Mutating a nanobody against ferritin

The target is ferritin from Gammaproteobacteria: MLKTDMIDKLNEQMNLELYSSLLYQQMSAWCSYHSFEGAAAFLRRHAQEEMTHMQRLFDYLTDTGSLPRINAIASPFAEYASLDELFRQTYEHEQLINAKK

The starting nanobody, numbered sequentially like the target: EVQLVESGGGLVRAGGSLRLSCAASLRSSRYREYRLGWFRQDPGKEREFVAAIYRVFDYASYPDSVKGRFTISKDNARNAVYLQMNNLKPEDTAVYYCAVGNLGARRVEDFDYWGQGTQVTVSS

The predicted pose of the binder on its target:
Amino acid sequence: MLKTDMIDKLNEQMNLELYSSLLYQQMSAWCSYHSFEGAAAFLRRHAQEEMTHMQRLFDYLTDTGSLPRINAIASPFAEYASLDELFRQTYEHEQLINAKK
Amino acid sequence: EVQLVESGGGLVRAGGSLRLSCAASLRSSRYREYRLGWFRQDPGKEREFVAAIYRVFDYASYPDSVKGRFTISKDNARNAVYLQMNNLKPEDTAVYYCAVGNLGARRVEDFDYWGQGTQVTVSS
């Protein structure tokens, strides 16, 4: 049995990883729509990697006797002025995620 | 670029309730992923964490001292954050501040923008 504080932190991180996965998936869609196929493929892979991270936390909570809680998530931002702007936001998001550590 | 205005403070007797509001002017897309929160401060002391909620998903955090008595909520369409304070105690007397920080913000130094504060006084 995990301590309550640890359960809360793992659930928080799990939801953060899930949001990141959805954001990168949405960005991939924007890139594909605008025929940036290399960027679309990269972002799709990054979205899948974040989903793997989320799944590991989900599984760890389950394996240790807790019920993982997926919270309501806002729609990811879908409009970008350019590919440069999209990757600037990707970089900023990674900085925000790293500050969480 | 970010302005925060608190309201709803006042004098209340122990056991009473108050609801604080924070109106936020968030104009940049950079802030869509920010954490919104409430802190409080006694004179001569450091600001104390009271509640926080993510803008992009519904996860609220509280210290043990207020858990079960205080509830944070948000209205993203209005860029507003609320703090419902029930069963107030004299120990809850403080200036309450609304704050905005990045997605990973947990401590006072992680929050970038602050309101001017609203006084809450709980008499015995």

All structures and binding outcomes here are computed, not measured.

The first candidate carries the binder mutations p.Glu33Ile, p.Tyr54Gly and p.Asp58Ser. Glu33 in CDR1 hydrogen-bonds to target Tyr19 and His93; in CDR2, Tyr54 bonds to target Glu12, and Asp58 pairs backbones with target Ala72. Is predicted affinity enhanced over the parent sequence? No, greatly diminished. No reliable pose emerges, perhaps because side-chain hydrogen bonds disappear.

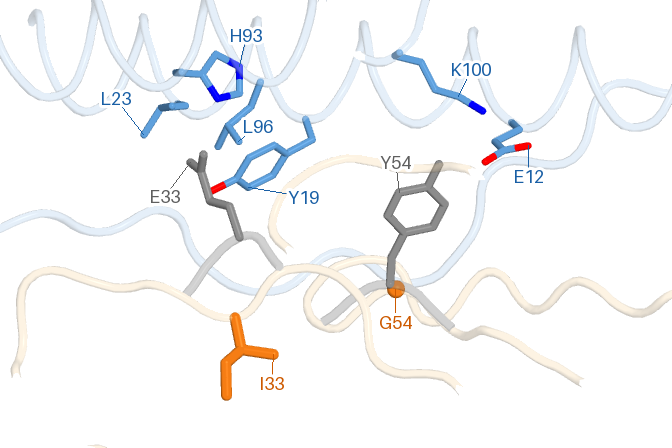
Mutations p.Glu33Ile and p.Tyr54Gly overlaid on the parent pose near target Glu12, Tyr19 and His93, with old side chains gray, new ones orange and target residues blue. Each close-up shows one of several predicted models, with close polar atoms joined by dashes; a bond that most other predictions lack is treated as absent in the text.

Next come p.Phe57Tyr, p.Leu103Ile and p.Gly104Gln. Phe57 rests against target Asn15, Leu16 and Ile73; in CDR3, Leu103 meets target Leu16 and Leu96, while Gly104 grazes the surface. Do they weaken the modelled interaction? Yes, severely. The binder's placement becomes uncertain; a hydroxyl may suit the largely nonpolar site around binder position 57 poorly.

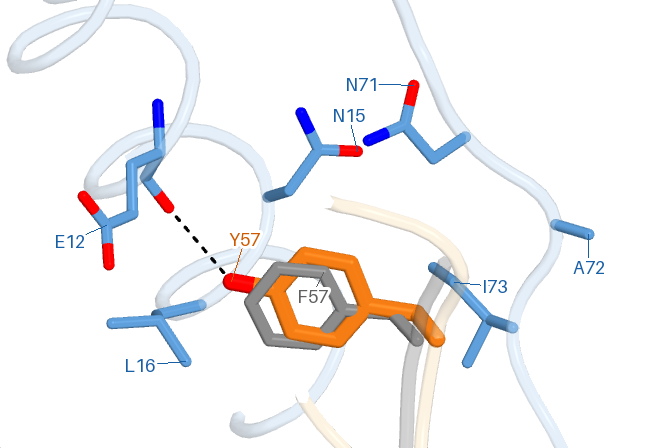
Mutation p.Phe57Tyr near target Asn15, Leu16 and Ile73.

The pair p.Phe57Pro and p.Asn102Asp changes that same phenylalanine and a CDR3 residue touching target Leu96. Does it weaken predicted binding? Yes, sharply, leaving no dependable pose. Proline could distort CDR2, and aspartate brings charge beside a leucine.

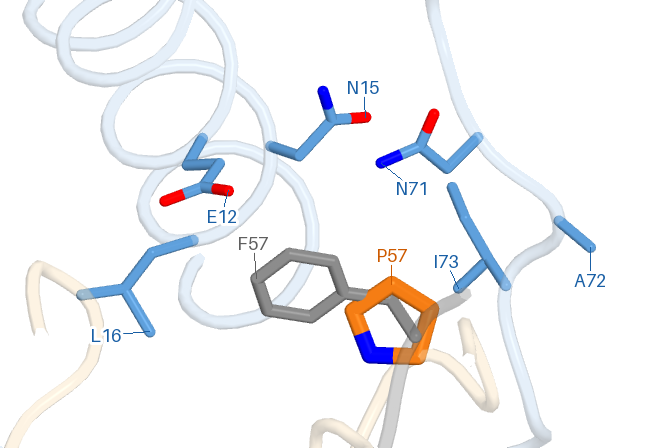
Mutation p.Phe57Pro near target Asn15, Leu16 and Ile73.

With p.Glu33Arg, p.Tyr54Leu and p.Tyr59Arg, the binder exchanges its hydrogen-bond partners for target Tyr19, His93, Glu12 and the Asp8 backbone. Is the interaction likely to be reinforced? No, likely badly undermined. The complex is unresolved, so any explanation, such as the charge reversal at binder position 33, is tentative.

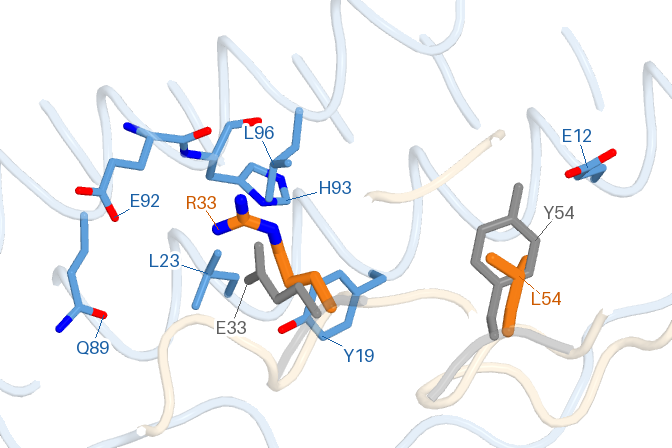
Mutations p.Glu33Arg and p.Tyr54Leu overlaid on the parent pose near target Glu12, Tyr19 and His93.

Another candidate combines p.Tyr54Thr, p.Asn102Ile and p.Gly104Gln, at positions facing target Glu12 and Leu96. Does it represent an improvement in predicted binding? No, a large regression, without a trustworthy pose. Threonine may be too short to reach the target's glutamate.

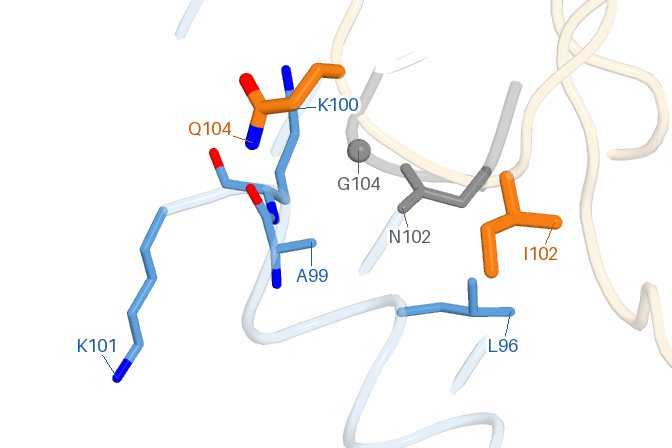
Mutations p.Gly104Gln and p.Asn102Ile overlaid on the parent pose near target Leu96 and Lys100.

Consider p.Glu33His with p.Arg107Asp. The glutamate bonds to target Tyr19 and His93, whereas the CDR3 arginine has no lasting target contact. Is computed affinity enhanced? No, much diminished. No pose is convincing; losing the carboxylate is a plausible cause, though the arginine could matter indirectly.

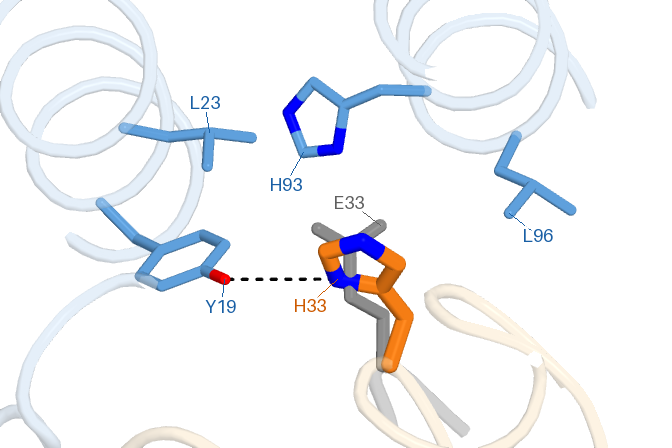
Mutation p.Glu33His near target Tyr19 and His93.

Now p.Phe57Ile alters the residue against target Asn15, Leu16 and Ile73, and p.Gly104Arg the one skimming target Leu96 and Lys100. Do they weaken the predicted interaction? No, it tightens greatly, and this candidate becomes the parent sequence. Ile57 keeps the phenylalanine's partners, Arg104 lies against target Leu96, and binder Tyr54 replaces Leu103 on target Leu16. A compact branched side chain may fit better, while arginine's long aliphatic stem can cover a leucine; their contributions cannot be separated.

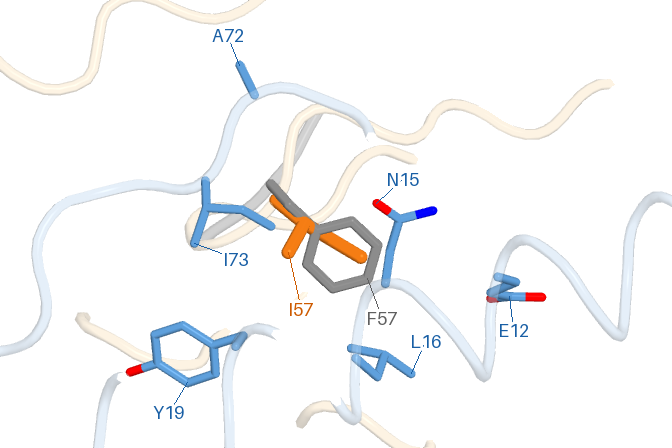
Mutation p.Phe57Ile near target Asn15, Leu16 and Ile73.

In this new parent, p.Glu33His accompanies p.Arg106Tyr. Glu33 still bonds to target Tyr19 and His93, and Arg106 in CDR3 now forms a salt bridge with target Glu12. Is modelled binding weakened? Yes, greatly. His33 retains the bond to target His93 but not Tyr19, and Tyr106 offers target Glu12 only a neutral hydrogen bond. Binder Ile57 and Arg104 also leave target Ile73 and Leu96, respectively. Contacts gained elsewhere apparently cannot compensate.

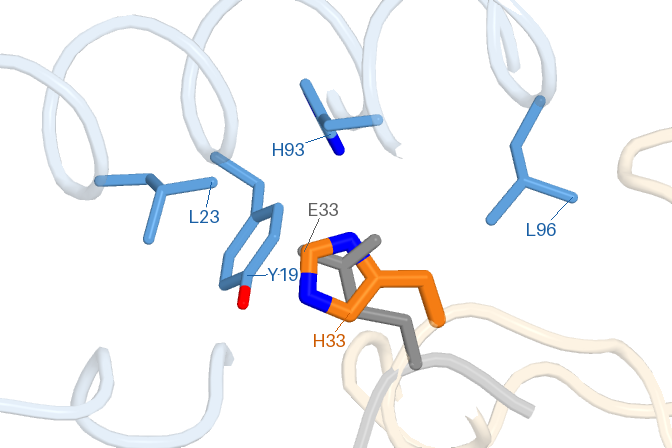
Mutation p.Glu33His near target Tyr19, His93 and Leu96.

Take p.Arg32Gln and p.Arg104Tyr. Arg32 in CDR1 leans on target Phe77 and bonds to Gln89; Arg104 covers target Leu96. Is the interaction likely to be reinforced? No, likely undermined. Yet Gln32 bonds to the target's Ser75 backbone, and Tyr104 spreads across target Leu16, Leu96, Ile97 and Lys100. These contacts do not explain the decline.

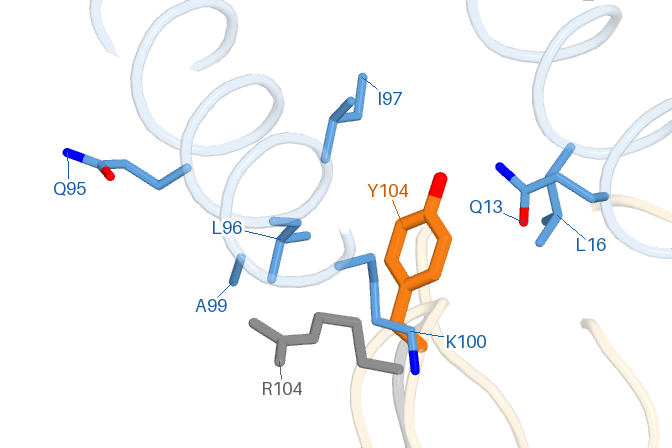
Mutation p.Arg104Tyr near target Leu16, Leu96, Ile97 and Lys100.

The mutations p.Tyr54Leu, p.Ile57Thr and p.Arg104Gln replace residues touching target Glu12, Leu16, Ile73 and Leu96. Do they improve predicted binding? No, they bring a steep regression, and no pose settles. Leucine cannot hydrogen-bond through its side chain, and threonine introduces polarity where isoleucine packed; either could contribute.

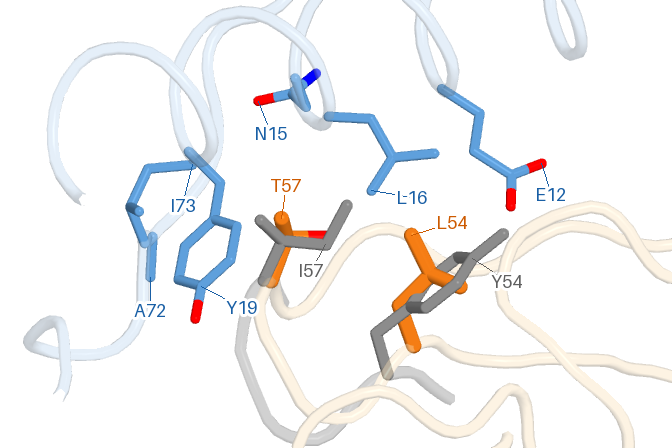
Mutations p.Ile57Thr and p.Tyr54Leu near target Glu12, Leu16 and Ile73.

A further candidate carries p.Glu33Lys, p.Ile57Phe and p.Arg107Glu, changing the partner of target Tyr19 and His93, the residue against target Ile73, and an arginine without steady contact. Is expected affinity enhanced? No, heavily diminished, with the binding geometry unclear. Phenylalanine was tolerated at the start, which makes the charge reversals suspect.

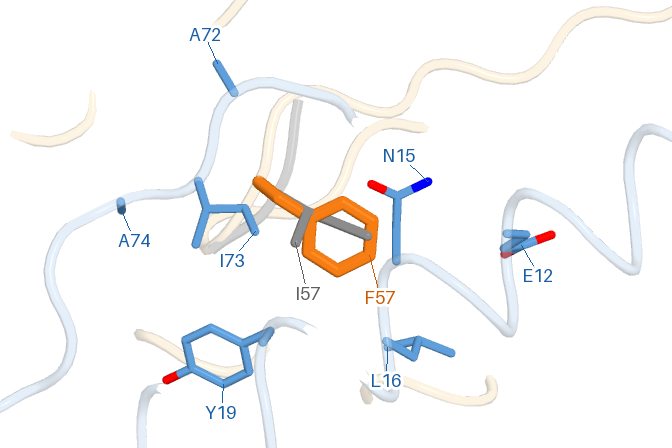
Mutation p.Ile57Phe near target Asn15, Leu16 and Ile73.

With p.Asp58Gly and p.Arg104Ser, smaller residues replace those meeting target Asn71, Ala72 and Leu96. Do they weaken the computed interaction? Yes, drastically, and no credible pose remains. Glycine may loosen the backbone pairing, and serine offers little to cover a leucine.

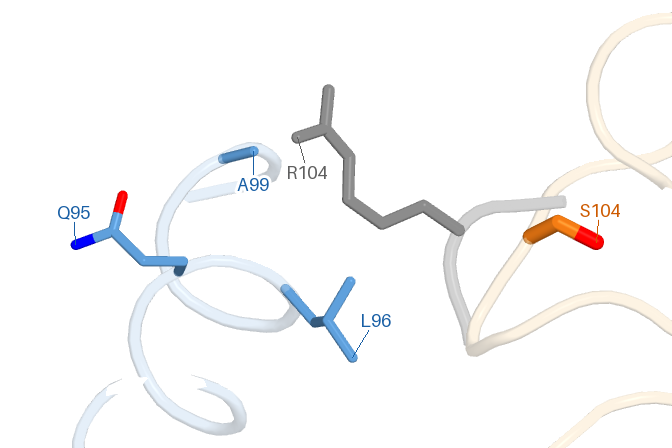
Mutation p.Arg104Ser overlaid on the parent pose near target Gln95, Leu96 and Ala99.

Now consider p.Ser29Thr and p.Tyr54Gln. Ser29 in CDR1 brushes target Gln89, while Tyr54 bonds to target Glu12 and rests on Leu16. Is predicted binding weakened? Yes, it is. Thr29 stays peripheral and Gln54 preserves the tyrosine's partners, so the contacts give no clear reason. A rigid ring may fill this space better than a flexible amide.

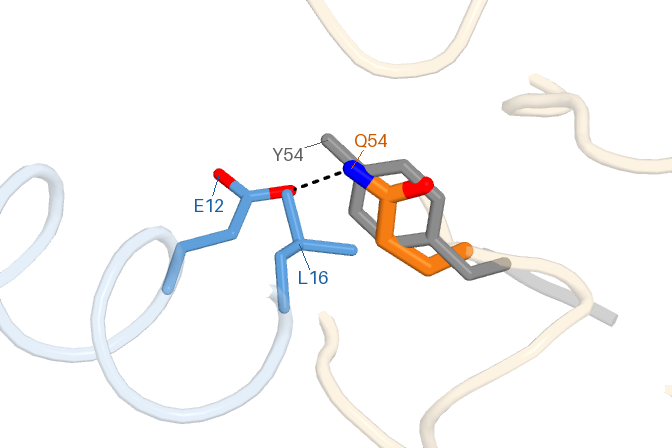
Mutation p.Tyr54Gln near target Glu12 and Leu16.

Here p.Ser29Thr joins p.Ile57Leu and p.Asn102Ser, the latter two at residues touching target Asn15, Leu16, Ile73 and Leu96. Is the interaction likely to be reinforced? No, likely left about as it is, and the parent sequence stays. Leu57 trades target Ile73 for Asn71, and Ser102 still meets target Leu96. Such conservative changes seem tolerated together.

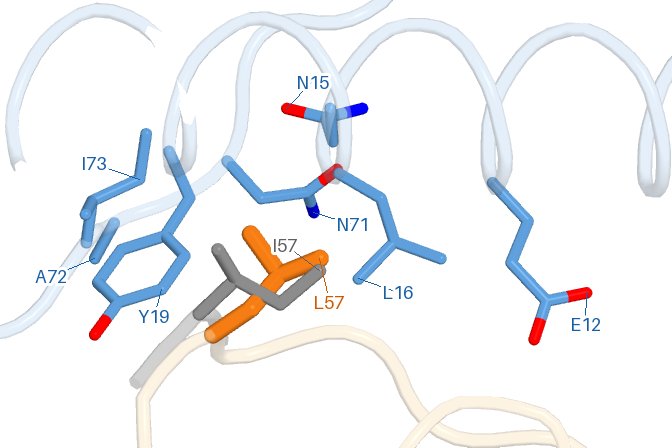
Mutation p.Ile57Leu near target Asn15, Leu16, Asn71 and Ile73.

The pair p.Arg32Gln and p.Arg104Leu removes the arginines on target Phe77, Gln89 and Leu96. Does it improve modelled binding? No, it is a regression. Gln32 keeps target Phe77 but loses the bond to Gln89, while Leu104 reaches target Leu96, Ala99 and Lys100. Broader packing again fails to pay, though the shared p.Arg32Gln could be responsible.

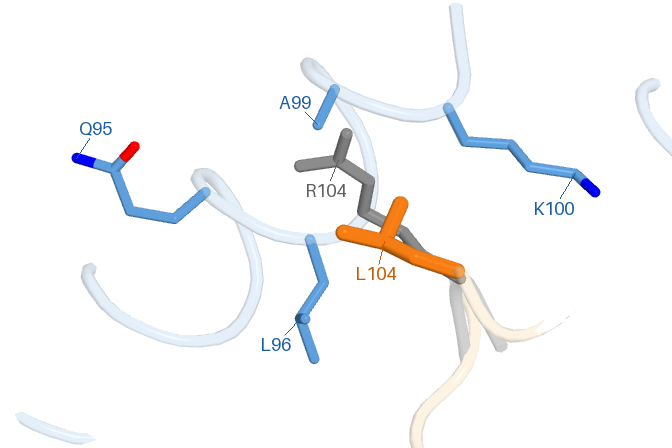
Mutation p.Arg104Leu near target Leu96, Ala99 and Lys100.

Next are p.Arg30Gly, p.Ile57Ser and p.Asp58Thr. Arg30 in CDR1 forms a salt bridge with target Glu92, while Ile57 and Asp58 lie along the target's Asn71 to Ile73 loop. Is predicted affinity enhanced? No, strongly diminished. The binder finds no definite placement, plausibly because both a charge pair and nonpolar bulk are gone.

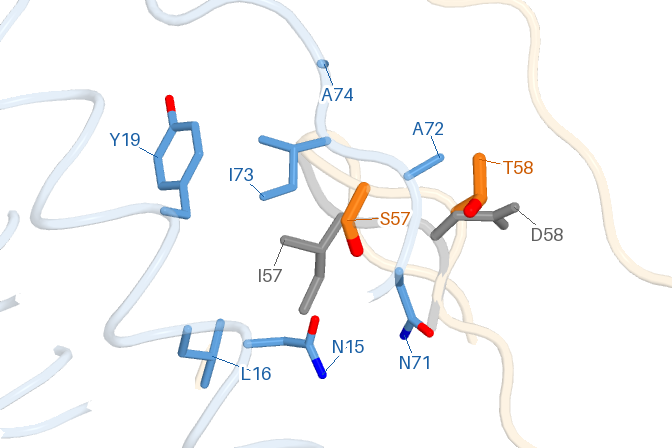
Mutations p.Ile57Ser and p.Asp58Thr near target Leu16, Asn71, Ala72 and Ile73.

Consider p.Arg32Tyr, p.Asp58Leu and p.Tyr59Phe. Arg32 contacts target Phe77 and Gln89, Asp58 bonds through its backbone to target Asn71 and Ala72, and Tyr59 bonds to the target's Asp8 backbone. Do they weaken the predicted interaction? No, it tightens, and all three are kept. Tyr32 rests on target Phe77 and bonds to the Ser75 backbone. Leu58 preserves the backbone bonds, which need no carboxylate, and Phe59 packs against target Asp8, Asn11 and Glu12 without the hydroxyl. Better aromatic and nonpolar packing may explain the gain, but no mutation is isolated.

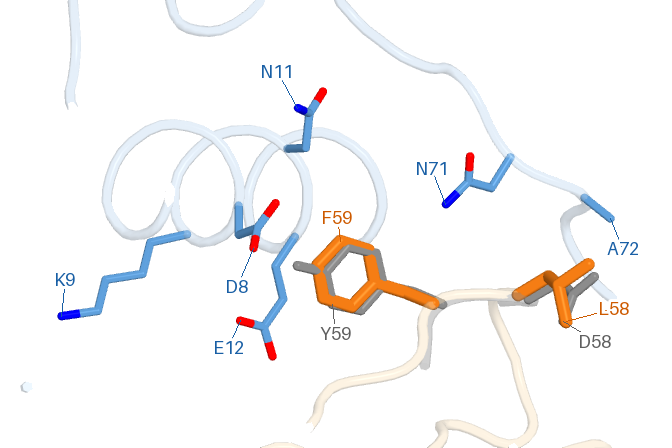
Mutations p.Tyr59Phe and p.Asp58Leu near target Asp8, Asn11, Glu12, Asn71 and Ala72.

This candidate is the best overall, carrying p.Arg32Tyr, p.Phe57Ile, p.Asp58Leu, p.Tyr59Phe and p.Gly104Arg. It is predicted to bind far better than the start, with moderate confidence in its interface.

Its sequence is: EVQLVESGGGLVRAGGSLRLSCAASLRSSRYYEYRLGWFRQDPGKEREFVAAIYRVILFASYPDSVKGRFTISKDNARNAVYLQMNNLKPEDTAVYYCAVGNLRARRVEDFDYWGQGTQVTVSS

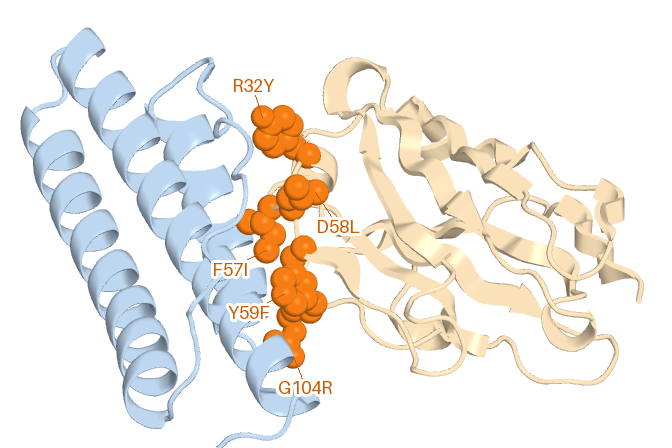
The final complex, with ferritin pale blue, the binder pale orange and side chains that differ from the start as orange spheres.

Against this target, the predictions favor polar anchors around nonpolar packing. Binder Glu33 hydrogen-bonds to target Tyr19 and His93, while binder Arg35, Tyr54 and Arg106 meet target Glu12 with positive charge or a hydroxyl. Binder position 57 suits isoleucine, or apparently leucine, against target Asn15 and Leu16, and binder Val56 and Leu58 pair backbones with target Ala74 and Ala72. Aromatic rings at binder positions 32 and 59 cover target Phe77 and the helix around Asn11, while binder residues 102 to 104, ending in arginine, cover target Leu96.

The predictions discourage replacing binder Glu33 or Tyr54, placing polar residues or proline at position 57, shrinking position 58, and adding contacts for their own sake. Because every candidate combines mutations, each single-position preference remains an inference.